# Heavy- and light-chain mutations against a DUF721 domain-containing protein

The target is a DUF721 domain-containing protein from a Saprospirales bacterium.

Target sequence: MFHKKYNDRKISEVLDEFIQKNKRIQIHHELKLIQDAWKSEMGDMINGYTSKFFIKHGKLEITLTSAPLRAELSMSKPKVIKLLNEKIGYHIIKEIVLR

Starting antibody, heavy and light variable domains: VH: EVQLVESGGGLVQPGGSLRLSCAASGFTLTFNIIHWVRQAPGKGLEWVASILDLLDNIYYADSVKGRFTISADTSKNTAYLQMNSLRAEDTAVYYCARNSDHNPYIFEYWGQGTLVTVSS VL: DIQMTQSPSSLSASVGDRVTITCRASQSIGSYLAWYQQKPGKAPKLLIYSASSLQSGVPSRFSGSRSGTDFTLTISSLQPEDFATYYCQQALIYPLTFGQGTKVEIK

Here is the predicted structure of the unmutated complex.
């Protein structure tokens, strides 16, 4: 038997929870769009070295398990941004950091 | 099955030009790195040029920079090495190779090579 | 540029011998090193990647190791088909560079 605790909460607390939930949903949606674009546009070789994505305020952080590949992609960050944003159809990505 | 087939080698005079082709099958050239590696008769291996076609990332060895041009044609799944201002020291068997799944700068797949002879 | 210095330039050994080939990088390359075998008239064949990882289809008598910038290819029990020239290659940064090769001759 589960009991939800929404009684006695201030309107400001409920509004804060709603805003934070919307931010999480938006970030999750943006990450899915980015991950799908990366999978389709970068091919098997690059995808084989990719482990994590993180985005905050248009700054996309991508974790690569290969130092040589990280160096290779670092030479062409603007083109990578263009490829991903064009596939997504929105200008979500403003900057890429390769870790 | 991944395959690479070089063609276009032959005899050419110093100062001449030649275009090598690397026809790829079993993988999409666009998403991989194609490397050219050469071997002069009786000598070791020397990296010449590389292309990641997806991003137009192109690199040359200093010995060929300004004289050789690497390119790719995705519609033909083929890479090219245009060699201009050829010199006797460019005489070699030219191999094309593809990256490894383990490292983009390791040559896992090789063609059988094409001989370029630069001689008067 | 990273120079790869390979030794010896050549060696002769009997079938069943343990053969060791060394390669030194002029600066740190981590484990980004490959070993290749080349038989006369053939393209090179990848043996070892990441300094010590055995490529699929390569006999287990081949192994690689690293100590700092020193790398070793070992053939634990030399076979007649191992007559070839062996090359190391750094796979970290352009220009990609090879050692000068080690020719292994079987008595």
């Amino acid at each position: 038997m589960f009991h939800k605790k929404y009684n006695d909460r201030k309107i400001s607390e409920v509004l804060d929870e709603f805003i934070q939930k919307n931010k999480r949903i938006q970030i999750h949606h943006e990450l899915k769009l980015i991950q799908d674009a990366w999978k389709s546009e970068m091919g098997d070789m690059i995808n084989g070295y990719t482990s994590k994505f993180f985005i905050k305020h248009g700054k996309l952080e991508i974790t690569l398990t290969s130092a040589p590949l990280r160096a290779e992609l670092s030479m062409s960050k603007p083109k990578v941004i263009k490829l991903l944003n064009e596939k997504i159809g929105y200008h979500i990505i403003k900057e890429i950091v390769l870790r | 099955e991944v395959q690479l087939v070089e063609s276009g080698g032959g005899l050419v005079q110093p100062g001449g030009s030649l275009r090598l082709s690397c026809a790829a099958s079993g993988f999409t050239l666009t998403f991989n790195i194609i490397h050219w590696v050469r071997q002069a008769p009786g000598k070791g291996l020397e990296w010449v040029a590389s292309i990641l076609d997806l991003l137009d990332n192109i690199y040359y060895a200093d010995s060929v920079k300004g004289r050789f041009t690497i390119s790719a044609d995705t519609s033909k799944n083929t890479a090219y090495l245009q060699m201009n201002s050829l010199r006797a020291e460019d005489t070699a068997v030219y191999y094309c190779a593809r990256n490894s799944d383990h490292n983009p700068y390791i040559f896992e797949y090789w063609g059988q090579g094409t001989l370029v002879t630069v001689s008067s | 540029d990273i120079q790869m210095t390979q030794s010896p330039s050549s060696l002769s050994a009997s079938v069943g011998d343990r053969v060791t080939i060394t390669c030194r990088a002029s600066q740190s390359i981590g484990s980004y090193l490959a070993w290749y075998q080349q038989k006369p008239g053939k393209a090179p064949k990848l043996l070892i990647y990441s300094a010590s990882s055995l490529q699929s289809g390569v006999p287990s008598r081949f192994s690689g190791s690293r100590s700092g910038t020193d790398f070793t290819l070992t053939i634990s029990s030399l076979q007649p088909e191992d007559f070839a020239t062996y090359y190391c290659q750094q796979a970290l940064i352009y220009p990609l560079t090879f050692g000068q090769g080690t020719k292994v001759e079987i008595k």

Every structure and every effect on binding described here is a computed estimate from modeled complexes, and none has been tested by experiment.

## Round 1: light Y32N and light Y94P

Problem: Light Tyr32 sits in CDR-L1 and light Tyr94 in CDR-L3. What happens when they become asparagine and proline together?

Solution: The predicted effect is negative, so the starting design remains the best design so far. Light Tyr32 lies against target Ala67 and Pro68, while Asn32 keeps only Pro68. Light Tyr94 has a marginal contact with target Glu72, and Pro94 has none. Heavy Tyr105 also loses a side-chain hydrogen bond to the backbone of Pro68. Asparagine is smaller and more polar than tyrosine, which probably suits this nonpolar patch less well, but the two mutations are not separated.

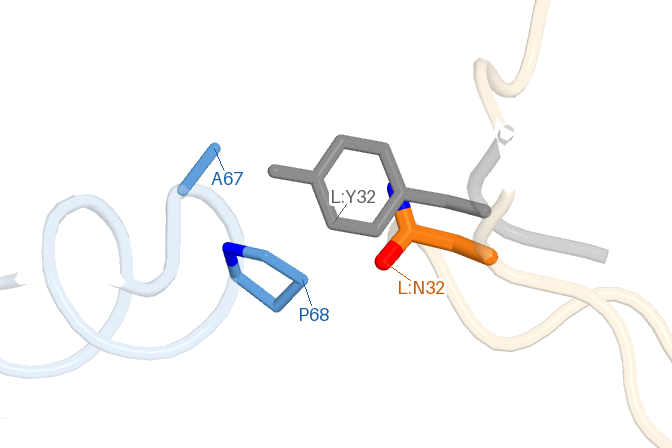
Close-up of light Y32N near target Ala67 and Pro68, with the old side chain gray, the new one orange and the target blue. Throughout, dashed lines are the polar contacts of just the one model drawn; a bond that most other predictions lack is treated as absent in the text.

## Round 2: heavy D56G and heavy D101Q

Problem: Heavy Asp56 is in CDR-H2 and heavy Asp101 in CDR-H3. Does the antibody gain or lose by replacing them with glycine and glutamine?

Solution: The pair is favored by the calculation, and both mutations are carried forward. The contacts do not readily say why. Asp56 forms a salt bridge with target Lys79, and Gly56 gives it up. Position 101 hydrogen-bonds to Tyr49 through its own backbone, and does so with either residue. Elsewhere, heavy Ile33 now rests on Glu72. The credit cannot be divided between the two.

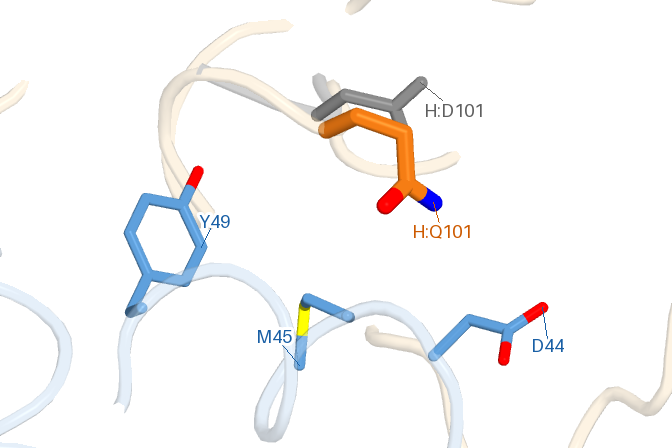
Close-up of heavy D101Q near target Asp44, Met45 and Tyr49.

## Round 3: heavy N32Y

Problem: Heavy Asn32, in CDR-H1, lies near target Met45. Is tyrosine a better neighbor?

Solution: Yes, Y32 comes out ahead in the prediction and joins the best design so far. Asn32 has only a marginal contact with Met45, whereas Tyr32 packs against it. Heavy Asn99 loses its own packing on Met45 in exchange. A large aromatic ring likely covers a nonpolar methionine better than a small polar side chain does.

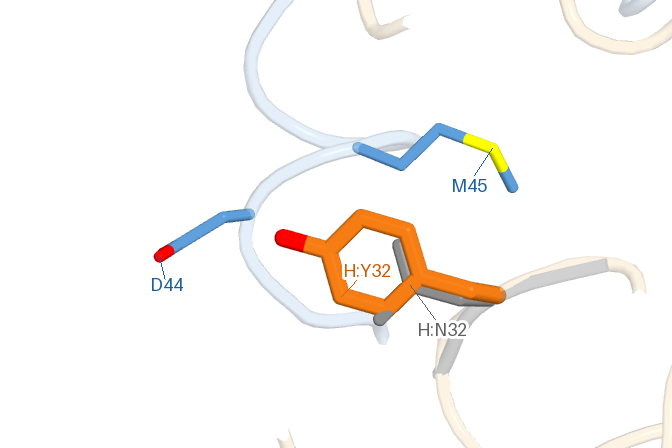
Close-up of heavy N32Y near target Asp44 and Met45.

## Round 4: heavy Y32F, heavy I33S, heavy Y59D and heavy N99R

Problem: Four heavy-chain positions change at once: 32 and 33 in CDR-H1, 59 in CDR-H2 and 99 in CDR-H3. Can the interface absorb this?

Solution: The variant is predicted to bind far more weakly, and it is dropped. The model gives no reliable placement for it, so there are no new contacts to read. At stake are Tyr32 on Met45, Ile33 on Glu72, and Tyr59, which both packs on and hydrogen-bonds to Glu72. One plausible factor is charge, since Asp59 would put a negative group near the negative Glu72. No single mutation can be blamed.

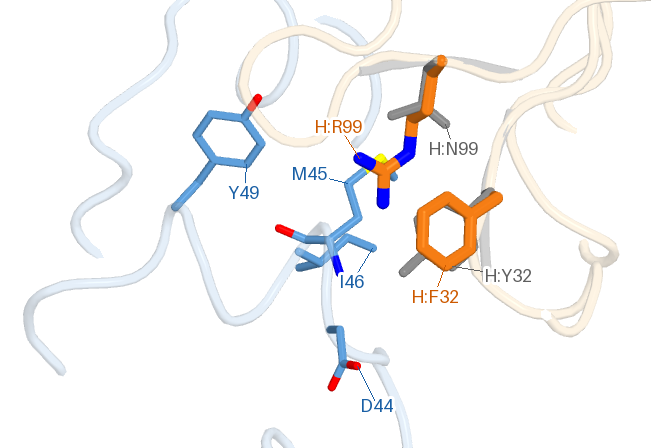
Close-up of heavy N99R and heavy Y32F, laid onto the earlier design's pose, near target Asp44, Met45, Ile46 and Tyr49.

## Round 5: heavy I33Y

Problem: Heavy Ile33 is a CDR-H1 residue facing target Glu72. Would a tyrosine, able to hydrogen-bond, do more there?

Solution: It is strongly disfavored by the calculation, and Ile33 stays. Tyr33 does gain contacts, packing on Met45 and Glu72 and hydrogen-bonding to Glu72. But heavy Leu52 comes off Glu72, and heavy Leu55 comes off Lys79 and Val80. The bulkier side chain may disturb its CDR-H2 neighbors, costing more than it adds.

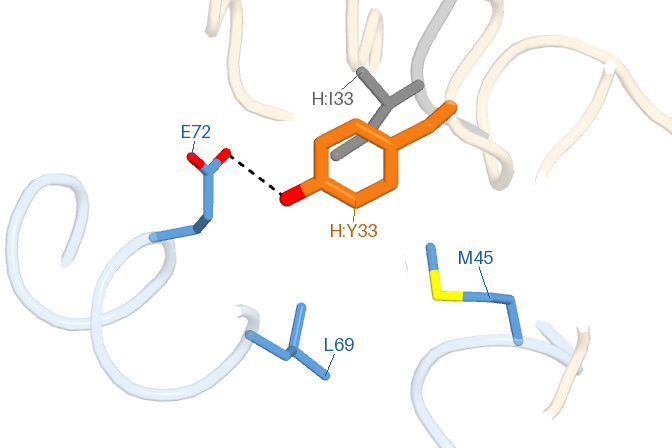
Close-up of heavy I33Y near target Met45, Leu69 and Glu72.

## Round 6: heavy L55I

Problem: Heavy Leu55, in CDR-H2, packs on target Ser76, Lys79 and Val80. Does the isomeric isoleucine change anything?

Solution: The two are nearly level by the score, so Leu55 is kept for now. Ile55 gives up Lys79 and picks up Leu73, while holding Ser76 and Val80. The side chains match in size and greasiness, which fits so small a difference.

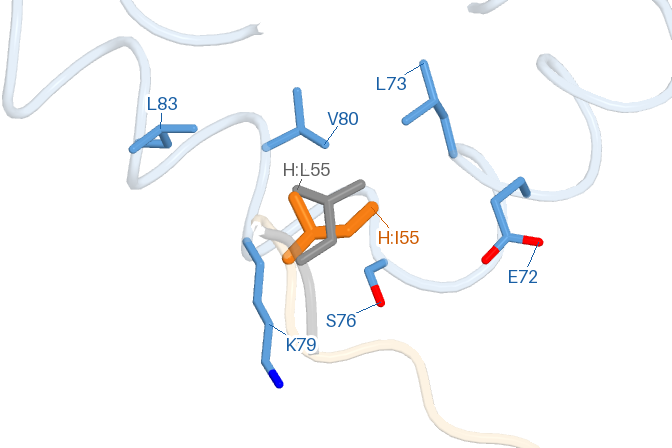
Close-up of heavy L55I near target Glu72, Leu73, Ser76, Lys79, Val80 and Leu83.

## Round 7: heavy Y32L and heavy I33V

Problem: Both CDR-H1 positions stay nonpolar here, but each side chain shrinks. Is greasiness enough?

Solution: The variant is far inferior by the score and is not adopted. Its pose cannot be trusted, so the new contacts are unknown. The old ones are Tyr32 on Met45 and Ile33 on Glu72. Lost bulk, including the aromatic ring at 32, is a possible reason, though the pair is tested only together.

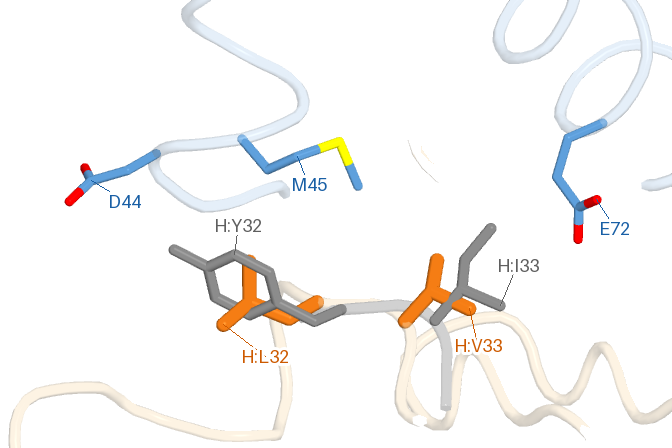
Close-up of heavy Y32L and heavy I33V near target Asp44, Met45 and Glu72.

## Round 8: heavy L29I, heavy F31G, heavy Y32N and heavy Q101D

Problem: Three CDR-H1 residues and one CDR-H3 residue change together. How does the design fare?

Solution: It falls behind in the prediction, and the best design so far is unchanged. Phe31 packs on Met42 and Gly43, but Gly31 only grazes Met42 and Met45. Tyr32 packs on Met45, and Asn32 makes slight contact. Ile33 and Asn99 pick up Met45 instead. Position 29 has no steady contact in either form, and 101 keeps its backbone hydrogen bond to Tyr49. Loss of two aromatic side chains beside the methionines is the likeliest reason.

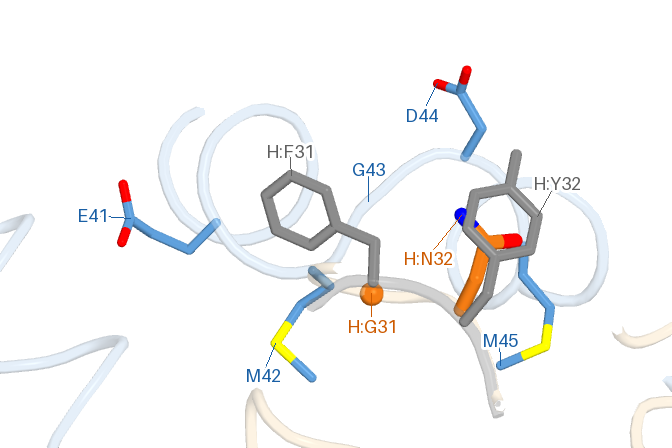
Close-up of heavy F31G and heavy Y32N near target Glu41, Met42, Gly43, Asp44 and Met45.

## Round 9: heavy L54K, heavy L55F, heavy N57Q and heavy P104A

Problem: Three CDR-H2 residues and Pro104 of CDR-H3 are replaced. Does the site tolerate a charge, a ring, a longer amide and a smaller side chain?

Solution: Predicted binding is much weaker, and none of the four is kept. No dependable pose emerges. The residues replaced are Leu54 on Met42 and Leu83, Leu55 on Ser76, Lys79 and Val80, Asn57 hydrogen-bonded to Glu72 and Ser76, and Pro104 on Tyr49, Pro68 and Leu69. A charged Lys54 in a nonpolar contact is one possible culprit, but the round does not isolate it.

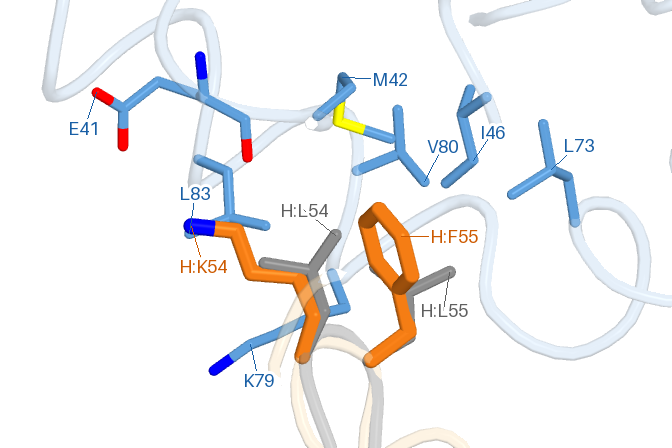
Close-up of heavy L55F and heavy L54K, laid onto the earlier design's pose, near target Glu41, Met42, Ile46, Leu73, Lys79, Val80 and Leu83.

## Round 10: heavy F31Y, heavy L55I, heavy Q101D and heavy P104V

Problem: One CDR-H1, one CDR-H2 and two CDR-H3 residues change, with 101 returning to its original aspartate. Is the set an advance?

Solution: The set is superior by the score, and all four mutations are carried forward. Tyr31 keeps Phe31's packing on Met42 and Gly43. Ile55 trades Lys79 for Leu73, and Asp101 keeps its backbone bond to Tyr49. Val104 holds Pro68 and Leu69 but swaps Tyr49 for Met45. Tyr59 gains Met75 and Tyr105 gains packing on Glu72, while Leu52 leaves Glu72 and Asn103 loses a backbone hydrogen bond to Tyr49. The replacements largely preserve nonpolar contact, but which one helps is unresolved.

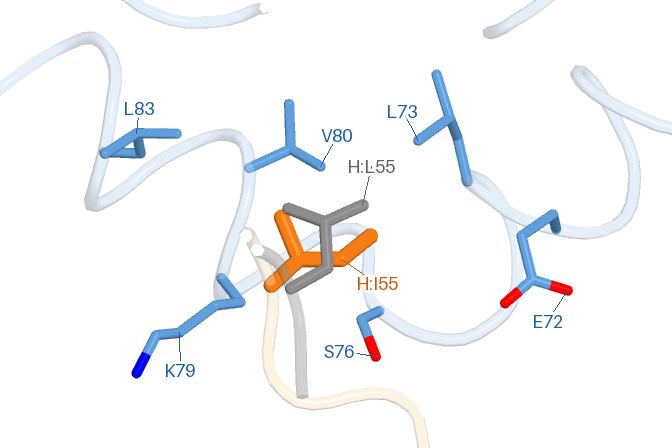
Close-up of heavy L55I near target Glu72, Leu73, Ser76, Lys79, Val80 and Leu83.

## Round 11: heavy Y59G and heavy N99E

Problem: Heavy Tyr59 is in CDR-H2 and heavy Asn99 in CDR-H3. What if they become glycine and glutamate?

Solution: The change is disfavored by the calculation and set aside. Tyr59 hydrogen-bonds to Glu72 and packs on it and Met75, whereas Gly59 has no steady contact. Glu99 gains packing on Met45, and Asn57, Asn103 and light Tyr32 each gain a contact too. Those gains apparently do not make up for the missing tyrosine side chain, though the mutations are not tested apart.

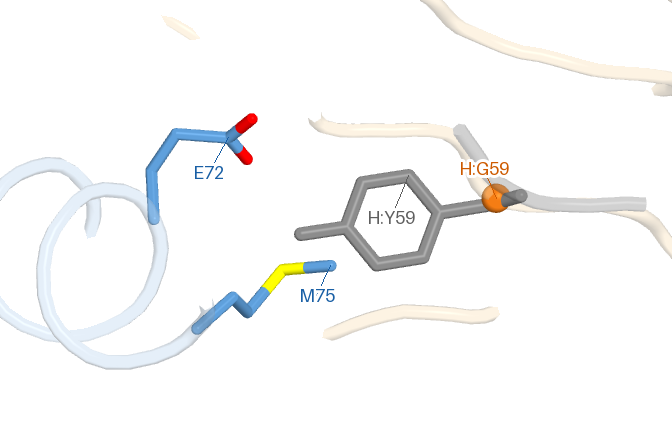
Close-up of heavy Y59G near target Glu72 and Met75.

## Round 12: heavy Y31W, heavy L54D, light Y32R and light Y94F

Problem: Two heavy-chain and two light-chain positions change together. Does the larger Trp31 or the new charges help?

Solution: The predicted effect is strongly negative, and the design stays as it was. The modeled placement is unreliable. Replaced are Tyr31 on Met42 and Gly43, Leu54 on Met42 and Leu83, light Tyr32 on Pro68, and light Tyr94, which has little contact. Putting charges at 54 and light 32, both in nonpolar contacts, may be costly, but the four are inseparable.

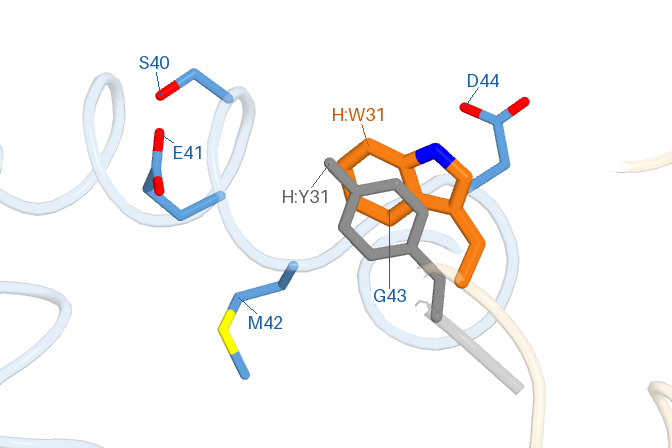
Close-up of heavy Y31W, laid onto the earlier design's pose, near target Ser40, Glu41, Met42, Gly43 and Asp44.

## Round 13: heavy S100Q

Problem: Heavy Ser100, in CDR-H3, has only a marginal contact with target Met45. Does a longer polar side chain reach further?

Solution: It comes out far behind in the prediction, so Ser100 remains. Gln100 makes an equally marginal contact, now with Tyr49, and heavy Tyr105 loses its packing on Glu72. These small changes do not fully account for so large a drop.

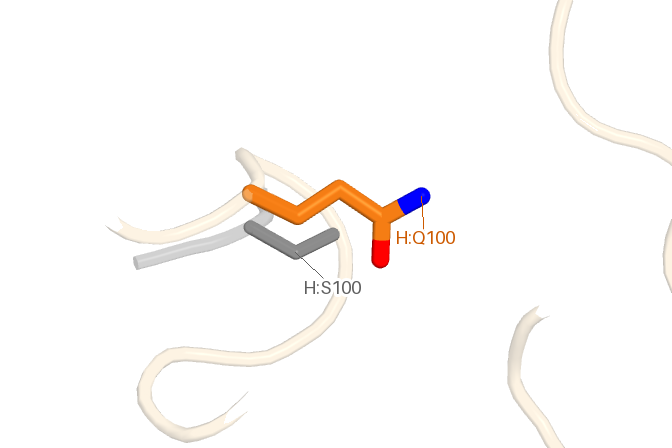
Close-up of heavy S100Q, with no target residue close enough to be drawn.

## Round 14: heavy N57I

Problem: Heavy Asn57, in CDR-H2, hydrogen-bonds to target residues. Can a nonpolar isoleucine take its place?

Solution: The mutant is predicted to bind much more weakly, and Asn57 is retained. Asn57 hydrogen-bonds to the side chains of Glu72 and Ser76 and to the backbone of Glu72. Isoleucine's side chain cannot form hydrogen bonds, which probably explains the loss, although the mutant's own pose is uncertain.

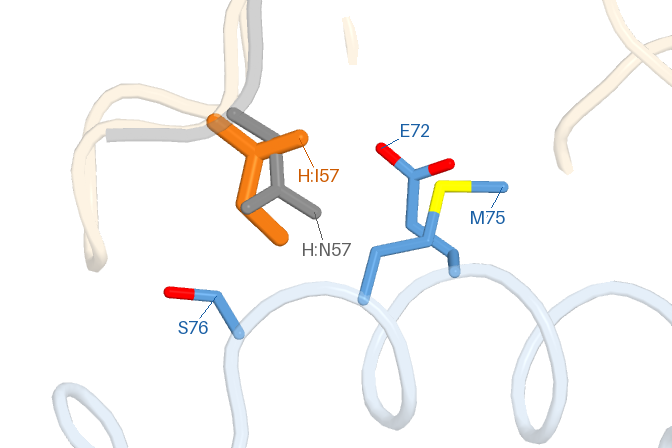
Close-up of heavy N57I near target Glu72, Met75 and Ser76.

## Round 15: heavy Y31F, heavy L54Y, heavy I55F and light Y32F

Problem: Four contact positions all take aromatic residues. Does more ring surface mean a better design?

Solution: No, the set is far inferior by the score and is rejected. Yet the contacts grow: Tyr54 hydrogen-bonds to Glu41 and Lys79, and Phe55 touches seven target residues, from Met42 to Leu83. Phe31 keeps Met42 and Gly43, and light Phe32 adds Ala67. Only Tyr59's packing on Met75 disappears. The contacts do not explain the result; crowding by the larger side chains is merely possible.

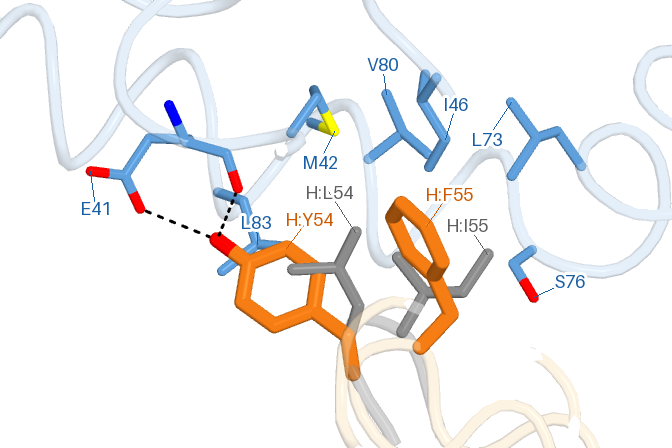
Close-up of heavy I55F and heavy L54Y near target Glu41, Met42, Ile46, Leu73, Ser76, Val80 and Leu83.

## The overall best design

The best design is the one from round 10, predicted to bind far more tightly than the start. It differs by heavy F31Y, N32Y, L55I, D56G and P104V.

Final sequence: VH: EVQLVESGGGLVQPGGSLRLSCAASGFTLTYYIIHWVRQAPGKGLEWVASILDLIGNIYYADSVKGRFTISADTSKNTAYLQMNSLRAEDTAVYYCARNSDHNVYIFEYWGQGTLVTVSS VL: DIQMTQSPSSLSASVGDRVTITCRASQSIGSYLAWYQQKPGKAPKLLIYSASSLQSGVPSRFSGSRSGTDFTLTISSLQPEDFATYYCQQALIYPLTFGQGTKVEIK

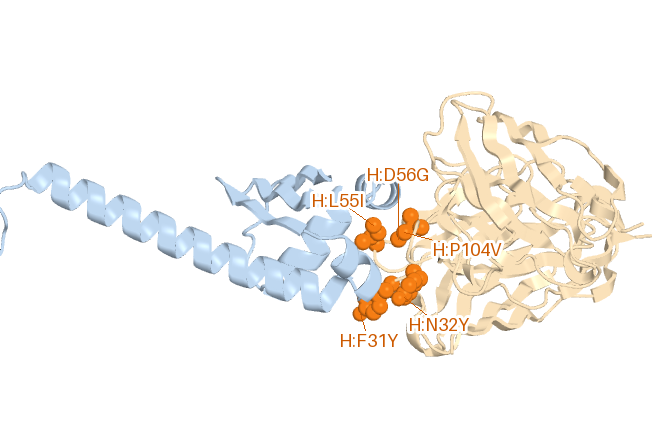
The whole final complex, with the target pale blue, the binder pale orange and the side chains that differ from the start as orange spheres.

## What this target wants from a binder

The predictions favor nonpolar and aromatic side chains over the target's greasy surface, with a few polar groups aimed at Glu72.

In CDR-H1, heavy 31 suits phenylalanine or tyrosine against Met42 and Gly43. Heavy 32 suits tyrosine against Met45, the clearest single gain. Heavy 33 suits isoleucine; tyrosine alone fails there, and serine and valine fail in combinations.

In CDR-H2, heavy 54 suits leucine between Met42 and Leu83, since lysine, aspartate and tyrosine all appear in losing sets. Heavy 55 accepts leucine or isoleucine, while phenylalanine appears only in losing sets. Heavy 57 needs asparagine's hydrogen bonds, and heavy 59 seems to need tyrosine, for Glu72. The salt bridge from heavy 56 to Lys79 looks dispensable.

In CDR-H3, heavy 101 meets Tyr49 through its backbone, so aspartate and glutamine both serve. Heavy 104 works as proline or valine on Pro68 and Leu69. Heavy Tyr105, never varied, contacts Pro68 and Glu72. Heavy Ser100 is best left alone, even though it hardly touches the target. On the light chain, Tyr32 on Pro68 is the safest choice tested.

The main things to avoid are charges in nonpolar contacts, loss of the hydrogen bonds to Glu72, and extra bulk at heavy 33. Much of this rests on mutations made together, so only the single changes at heavy 32, 33, 55, 57 and 100 speak for themselves. More contacts alone do not guarantee a better prediction.